# Fitting a nanobody to an acidic, partly greasy face of GreA

How can one binder suit both exposed hydrocarbon and clustered negative charge? This site on transcription elongation factor GreA, from the Terrabacteria group, sets nonpolar side chains, which favor burial, beside carboxylates, which need water or polar partners. All structures and binding outcomes here were computed, and none was measured.

Target sequence: MDSDEVSIGKTVTFVELPDGDEEEYTIVGSAEADPFSGKISNDSPIAQALIGKVKGDEVTITTPGGDMLVKIVRVEQA

Starting nanobody: QVQLVESGGGLVQVGGSLRLSCVVSGSTFRGKLMGWYRQAPGKRREMVADISDLVGTNYAGSVKGRFTISRDNAKKTSYLQMNNVKPEDTGVYYCRLGRRNSYWGQGTQVTVSS

This is the structural model for those sequences.
Amino acid sequence: MDSDEVSIGKTVTFVELPDGDEEEYTIVGSAEADPFSGKISNDSPIAQALIGKVKGDEVTITTPGGDMLVKIVRVEQA
Amino acid sequence: QVQLVESGGGLVQVGGSLRLSCVVSGSTFRGKLMGWYRQAPGKRREMVADISDLVGTNYAGSVKGRFTISRDNAKKTSYLQMNNVKPEDTGVYYCRLGRRNSYWGQGTQVTVSS
């Protein structure tokens, strides 16, 4: 059963549109970040863009390399 | 075939600077998580820094303020700028690409001498 909205302490699964792979990260505080272990800072570009969003949302993320469009596939309590 | 090639290692004096490079071939680069790790003799390999367009940058506490990770998507290259190096920075430095299916370089030796 999917959770409510993306927030700190949630595990979010998303995919870059149109053809990206699924990526799964748990949003944590910056001191706990360890992206290779699947833990990303709430300050990260993806976390900042996704906080407050829900499953099914398509969100544009502005990055140094340009804009990326992602779709939220799942939101789960960590 | 994915290959990661580190370069820029060598001998550096305490307080000095060194820039490591990691060139990626055979894989897409943008959006992927890129990391630098190091291993000193007799110690476990430890994270030094990581970067991606999506997650930003992260540093180990022991190098924060002294090392800077960066990337150039056009050249498929990551850089690790090492400033104010200390003896404890001595080790083999490896780059890593990707989280779920990780690729590793062969490593480049950094030796800090007084």
């Amino acid at each position: 059963m999917d959770s409510d909205e993306v927030s700190i302490g949630k595990t979010v699964t998303f995919v870059e549109l149109p053809d990206g792979d699924e990526e799964e990260y748990t949003i944590v505080g910056s001191a706990e970040a360890d992206p290779f272990s699947g833990k990303i800072s709430n300050d990260s570009p993806i976390a900042q863009a996704l906080i407050g969003k829900v499953k099914g949302d398509e969100v544009t993320i502005t990055t140094p390399g340009g804009d990326m469009l992602v779709k939220i596939v799942r939101v789960e309590q960590a | 075939q994915v290959q990661l090639v580190e370069s820029g290692g060598g001998l550096v004096q305490v307080g000095g600077s060194l820039r490591l490079s990691c060139v990626v071939s055979g894989s897409t680069f943008r959006g992927k998580l890129m990391g630098w790790y190091r291993q000193a003799p007799g110690k476990r390999r430890e994270m030094v820094a990581d970067i991606s367009d999506l997650v930003g940058t992260n540093y180990a506490g022991s190098v924060k303020g002294r090392f800077t990770i960066s990337r150039d998507n056009a050249k498929k290259t990551s850089y690790l700028q090492m400033n104010n190096v200390k003896p404890e920075d001595t080790g083999v430095y490896y780059c890593r690409l990707g989280r779920r299916n990780s690729y590793w370089g062969q490593g480049t030796q950094v030796t800090v001498s007084s």

Numbering is sequential along each chain, not an antibody scheme. Target residues are marked as GreA's; all others are the nanobody's. Each design was built on and compared with the reference, the best design so far.

## Design 1: Gly35Tyr + Leu54Arg

Gly35 in CDR1 grazed GreA's Phe36. Leu54 in CDR2 nestled against GreA's Phe14, Ile46 and Met68, with a backbone hydrogen bond to that isoleucine. The pair ranked worse, with no reliable pose. Charge in a greasy pocket or bulk at 35 could have been responsible.

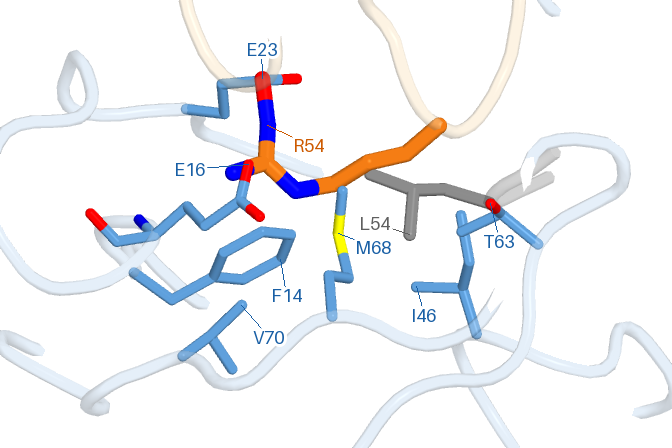
Leu54Arg near GreA's Phe14, Ile46 and Met68, with the old side chain gray, the new one orange and target residues blue. In every panel, a dashed line is a polar contact in that particular model; a bond that most other predictions lack is treated as absent in the text.

## Design 2: Gly35Gln + Leu54Val

The same two contacts were edited, with a polar side chain at 35 and a shorter nonpolar one at 54. This underperformed in silico and could not be placed confidently. Valine may have underfilled the pocket, or glutamine crowded its neighbors.

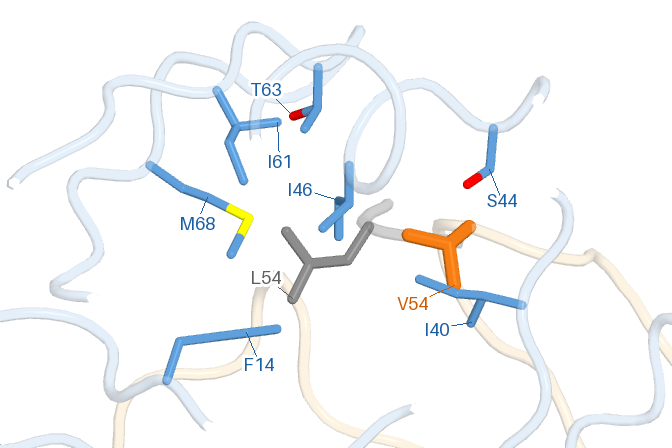
Leu54Val beside GreA's Phe14, Ile46 and Met68.

## Design 3: Arg99Glu

Arg99 in CDR3 lay against GreA's Phe36 and Gly38 and hydrogen-bonded to the backbone of its Glu24. Reversing the charge was predicted to destabilize the complex. The pose became uncertain, plausibly because this acidic surface repelled another carboxylate.

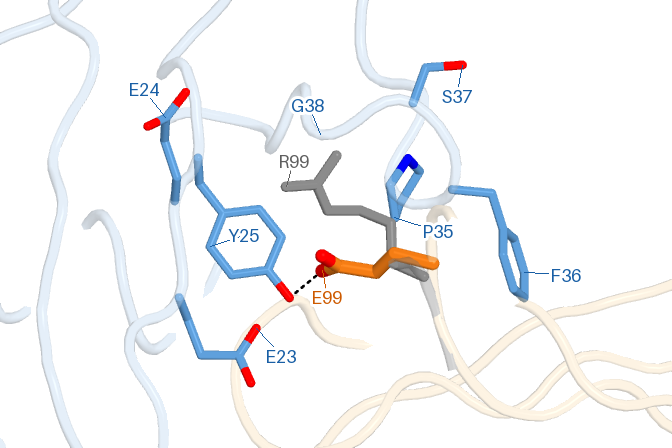
Arg99Glu near GreA's Glu24, Phe36 and Gly38.

## Design 4: Gly35Gln + Leu54Ala

Glutamine again replaced the glycine by GreA's Phe36, while the pocket-filling leucine shrank to alanine. The design ranked worse, without a dependable pose. Lost nonpolar contact was a possible cause, inseparable from the edit at 35.

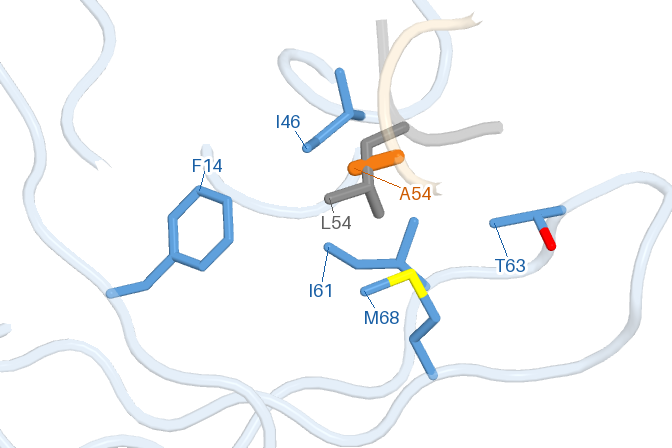
Leu54Ala facing GreA's Phe14, Ile46 and Met68.

## Design 5: Arg30Tyr + Asp50Ser

Arg30 in CDR1 touched GreA's Met68 and hydrogen-bonded to the backbone of its Asp67; Asp50 in CDR2 met GreA's Pro35 and Phe36. The ranking was essentially unchanged, so the reference stayed. Tyr30 made no lasting contact and Ser50 kept only the phenylalanine, suggesting that the lost contacts were dispensable or offset.

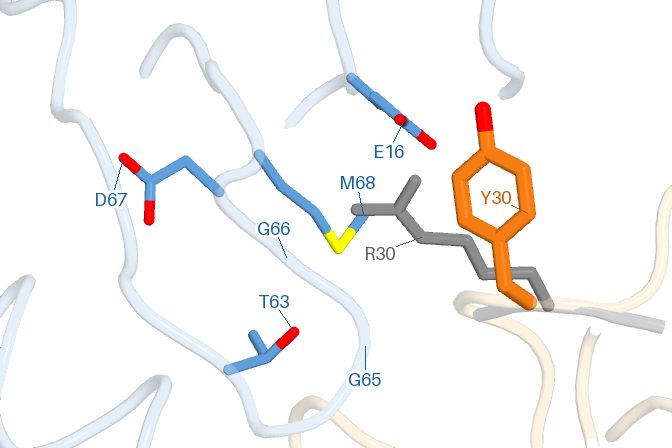
Arg30Tyr near GreA's Asp67 and Met68.

## Design 6: Arg99Val + Arg100Leu

These CDR3 arginines hydrogen-bonded to GreA's backbone at Glu24 and Glu22, respectively. Replacing both was predicted to stabilize the complex, making this the new reference.

Val99 packed against GreA's Tyr25 and Phe36, Leu100 lay along its Glu22, Glu23 and Glu24, and both formed backbone hydrogen bonds to that Glu23. Leu54 also reached GreA's Ile61, while Asp50 eased off its Pro35. The pair probably suited this acidic strand by using its backbone and the hydrocarbon stems of its glutamates.

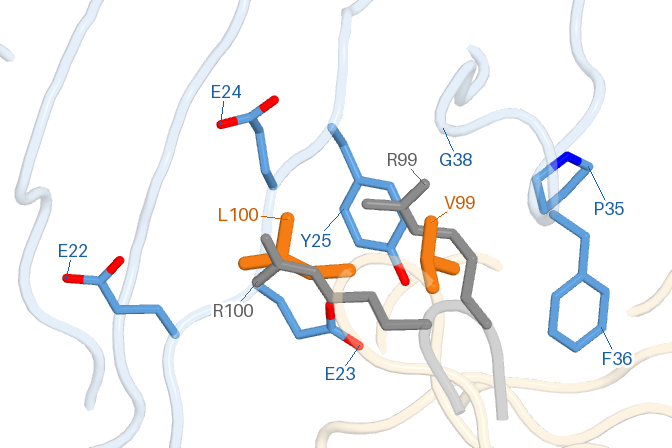
Arg99Val + Arg100Leu along GreA's Glu22 to Tyr25 and Phe36.

## Design 7: Leu54Ile + Arg96Ile

Leu54 occupied the nonpolar pocket, and Arg96 in CDR3 leaned on GreA's Phe36. The isoleucines underperformed in silico. Both kept their predecessors' partners, so the contacts did not explain the drop.

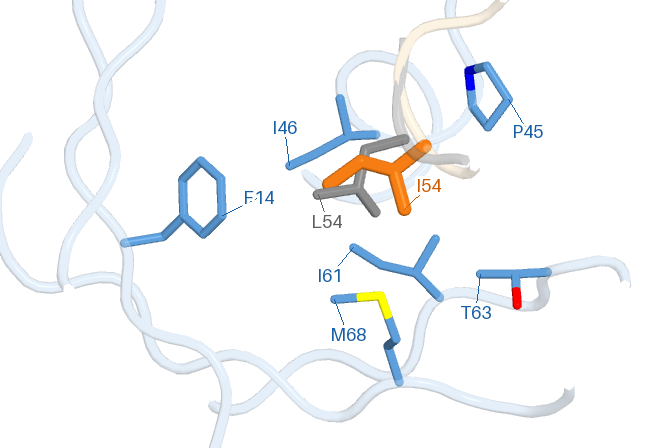
Leu54Ile among GreA's Phe14, Ile46, Ile61 and Met68.

## Design 8: Lys32Val + Asp53Ser

Lys32 in CDR1 formed a salt bridge with GreA's Asp21, and Asp53 in CDR2 rested on its Thr63. This design ranked far worse and yielded no trustworthy pose. Losing the salt bridge was a plausible cause, though serine may have contributed.

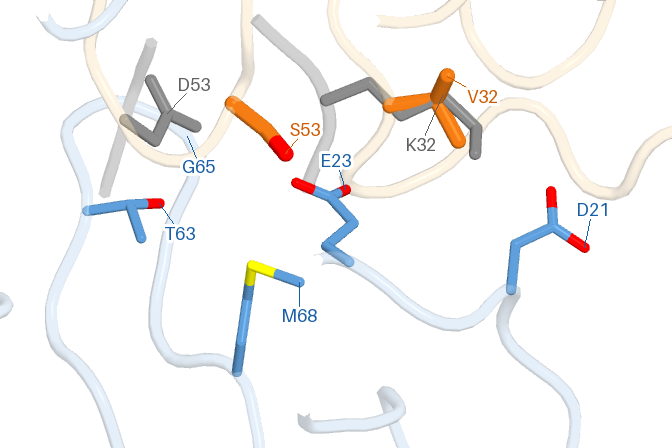
Lys32Val + Asp53Ser near GreA's Asp21 and Thr63.

## Design 9: Arg30Lys + Gly35Lys

Arg30 contacted GreA's Asp67 and Met68, while Gly35 skimmed its Phe36. The lysines were predicted to destabilize the complex severely, leaving the pose unresolved. Since an earlier design had tolerated losing Arg30, suspicion fell on limited room at 35.

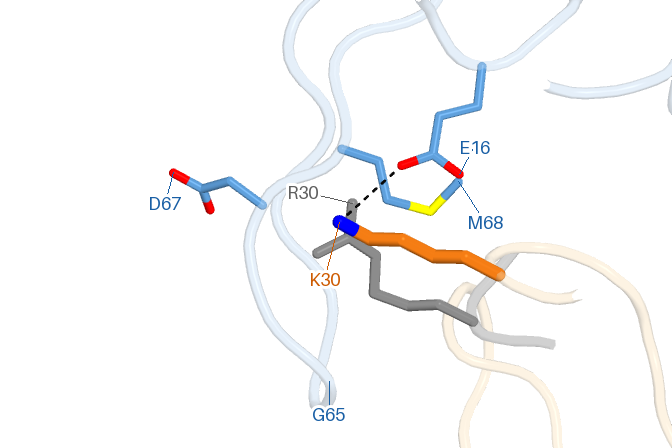
Arg30Lys beside GreA's Asp67 and Met68.

## Design 10: Met34Phe + Leu54Ile

Met34 in CDR1 only brushed GreA's Phe36, and Leu54 filled the pocket. The result was about level with the reference, which was retained. Both replacements kept those contacts, and Arg30 gained a hydrogen bond to GreA's Thr63 and contact with its Gly66. Isoleucine thus seemed tolerable at 54, hinting that Arg96Ile had hurt Design 7.

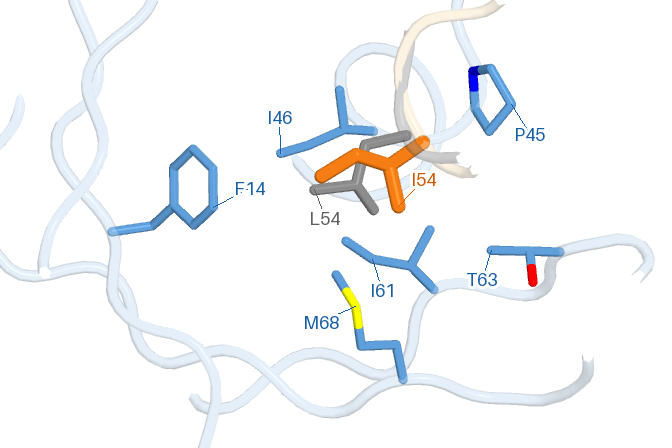
Leu54Ile against GreA's Phe14, Ile46, Ile61 and Met68.

## Design 11: Thr28His + Met34Val

Thr28 in CDR1 hovered by GreA's Asp19, Gly20 and Asp21, and Met34 was peripheral to its Phe36. The pair ranked better and became the reference. His28 packed against GreA's Asp19 and Gly20 and hydrogen-bonded to that aspartate's backbone, while Val34 stayed marginal. A ring able to pack and donate a hydrogen bond may have suited this loop, although neither edit was tested alone.

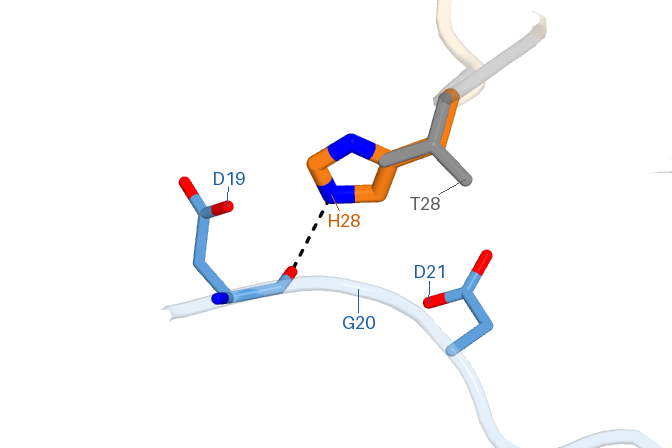
Thr28His at GreA's Asp19, Gly20 and Asp21.

## Design 12: Ser27Ala + Arg96Glu

Ser27 in CDR1 lightly touched GreA's Asp21, and Arg96 lay on its Phe36. The design underperformed badly in silico. Ala27 had no stable contact, while Glu96 kept the phenylalanine. His28 traded GreA's Asp19 for its Glu16, and Lys32 shifted from GreA's Asp21 toward its Glu22 and Glu23. Added negative charge or the lost hydroxyl may have unsettled CDR1.

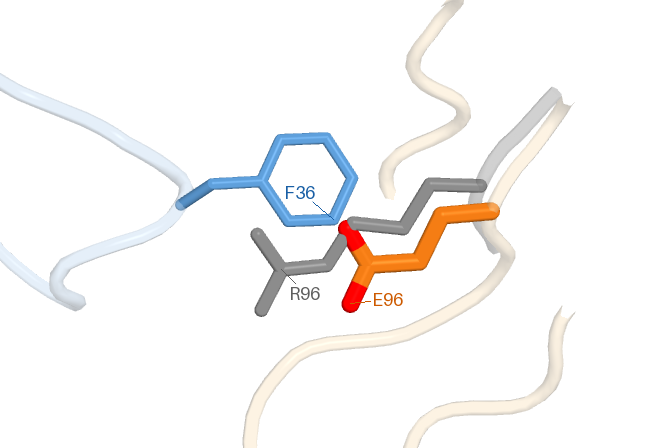
Arg96Glu next to GreA's Phe36.

## Design 13: Ser27Tyr + Gly31Asn

Both small CDR1 residues made glancing contacts, Ser27 with GreA's Asp21 and Gly31 with its Glu16 and Met68. Enlarging them ranked far worse, and no convincing pose emerged. Either replacement might have distorted the loop.

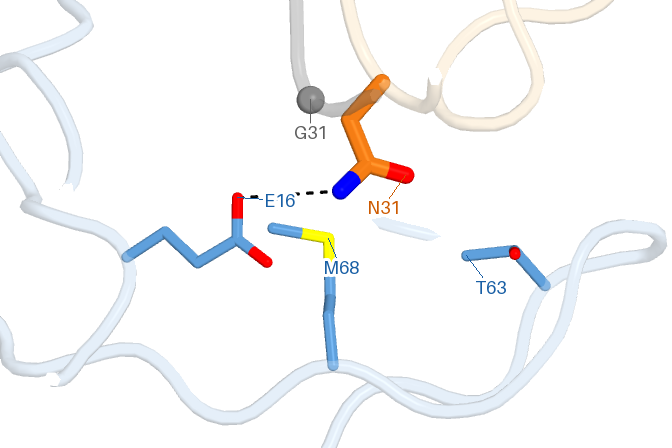
Gly31Asn near GreA's Glu16 and Met68.

## Design 14: Gly31His

Here only the glycine near GreA's Glu16 and Met68 changed. The edit outperformed the reference in silico and was carried forward. His31 packed against GreA's Phe14 and Glu16 and hydrogen-bonded to both the backbone and side chain of its Asp21. Lys32 and Val99 gave up some packing. The polar ring apparently suited this border between aromatic and acidic surface, so bulk at 31 was not inherently a problem.

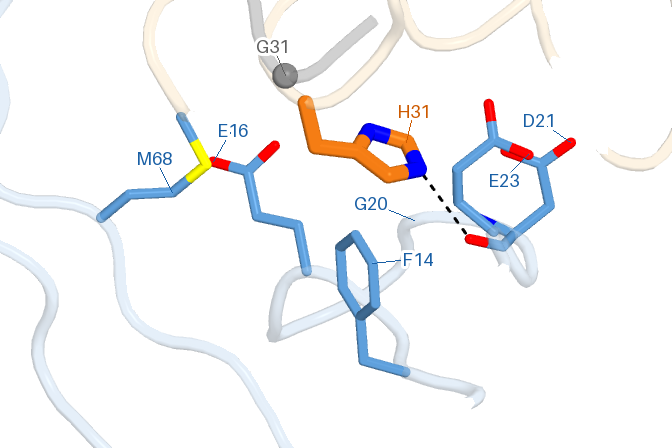
Gly31His among GreA's Phe14, Glu16 and Asp21.

## Design 15: Asn58Leu + Leu100Arg

Asn58 in CDR2 grazed GreA's Pro35, and Leu100 ran along its Glu22 to Glu24. A large destabilization was predicted. Leu58 packed on the proline, and Arg100 formed a salt bridge with GreA's Glu22 but approached its positively charged Arg74. Leucine's packing and backbone bond vanished, and His28 lost its loop contacts. These costs probably outweighed the gains, which included new contacts by Arg30 and Asp50.

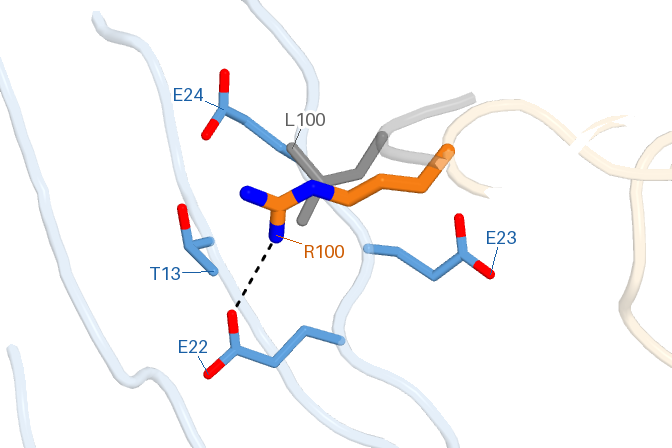
Leu100Arg beside GreA's Glu22, Glu23 and Glu24.

## Design 16: Leu100Tyr

Leu100, lying on the same glutamates and bonded to GreA's Glu23, was now changed alone. Tyrosine ranked far worse. It preserved those contacts, and His31 even gained a hydrogen bond to GreA's Glu16. The contacts left the loss unexplained, though a rigid ring may fit less comfortably.

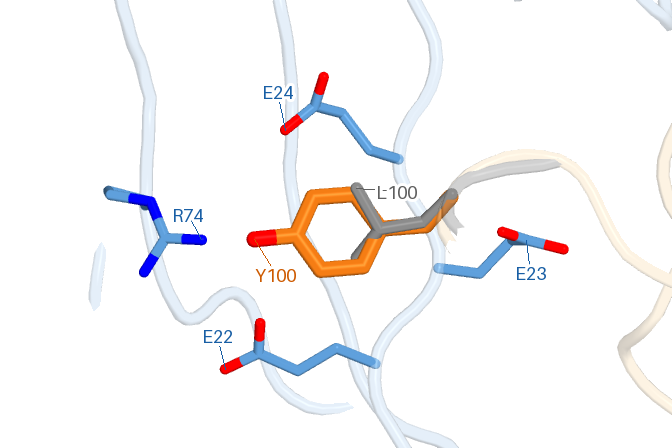
Leu100Tyr near GreA's Glu22, Glu23, Glu24 and Arg74.

## Design 17: His31Ser + Asp53Arg

His31 linked GreA's Phe14, Glu16 and Asp21, while Asp53 touched its Thr63. The pair was predicted to destabilize the complex greatly, and no pose was credible. Serine probably could not span histidine's partners, and arginine may have been too bulky at 53.

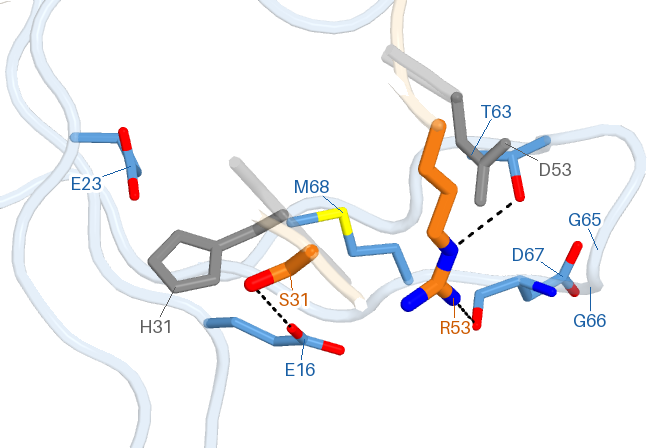
His31Ser + Asp53Arg near GreA's Glu16 and Thr63.

## The final nanobody

Design 14 was the overall best, carrying Thr28His + Gly31His + Met34Val + Arg99Val + Arg100Leu. It ranked far better than the start, with a confidently predicted interface.

Final sequence: QVQLVESGGGLVQVGGSLRLSCVVSGSHFRHKLVGWYRQAPGKRREMVADISDLVGTNYAGSVKGRFTISRDNAKKTSYLQMNNVKPEDTGVYYCRLGVLNSYWGQGTQVTVSS

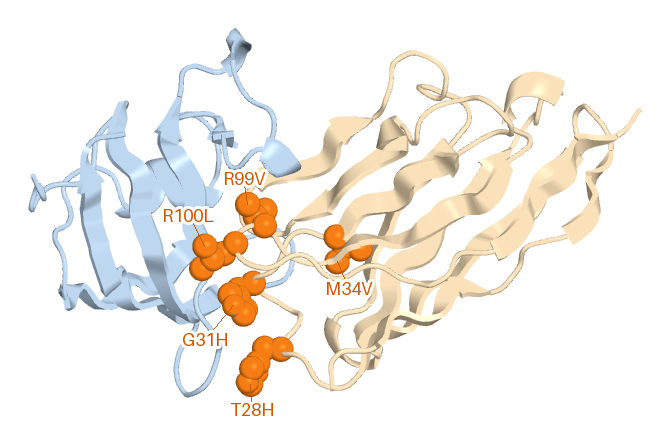
The whole final complex, with GreA pale blue, the nanobody pale orange and side chains that differ from the start as orange spheres.

## What this target wants

The predictions favored a nonpolar core: leucine, or perhaps isoleucine, at 54 in the pocket of GreA's Phe14, Ile46, Ile61 and Met68, with Leu33, Tyr37, Val55 and Arg96 around its Pro35 and Phe36. Along GreA's acidic strand, they favored aliphatic Val99 and Leu100, combining packing with backbone hydrogen bonds. At its acidic loop, they favored polar partners: His28, Lys32 and His31, the only gain traced to a single edit.

They disfavored glutamate at 99, tyrosine at 100 and probably arginine there too. Designs that enlarged Gly35, put a small or charged residue at 54, or replaced Ser27, Lys32, Asp53 or Arg96 also ranked worse, although paired edits left individual blame uncertain. Overall, the modelled site favored close fit and well-placed hydrogen bonds over simply adding positive charge.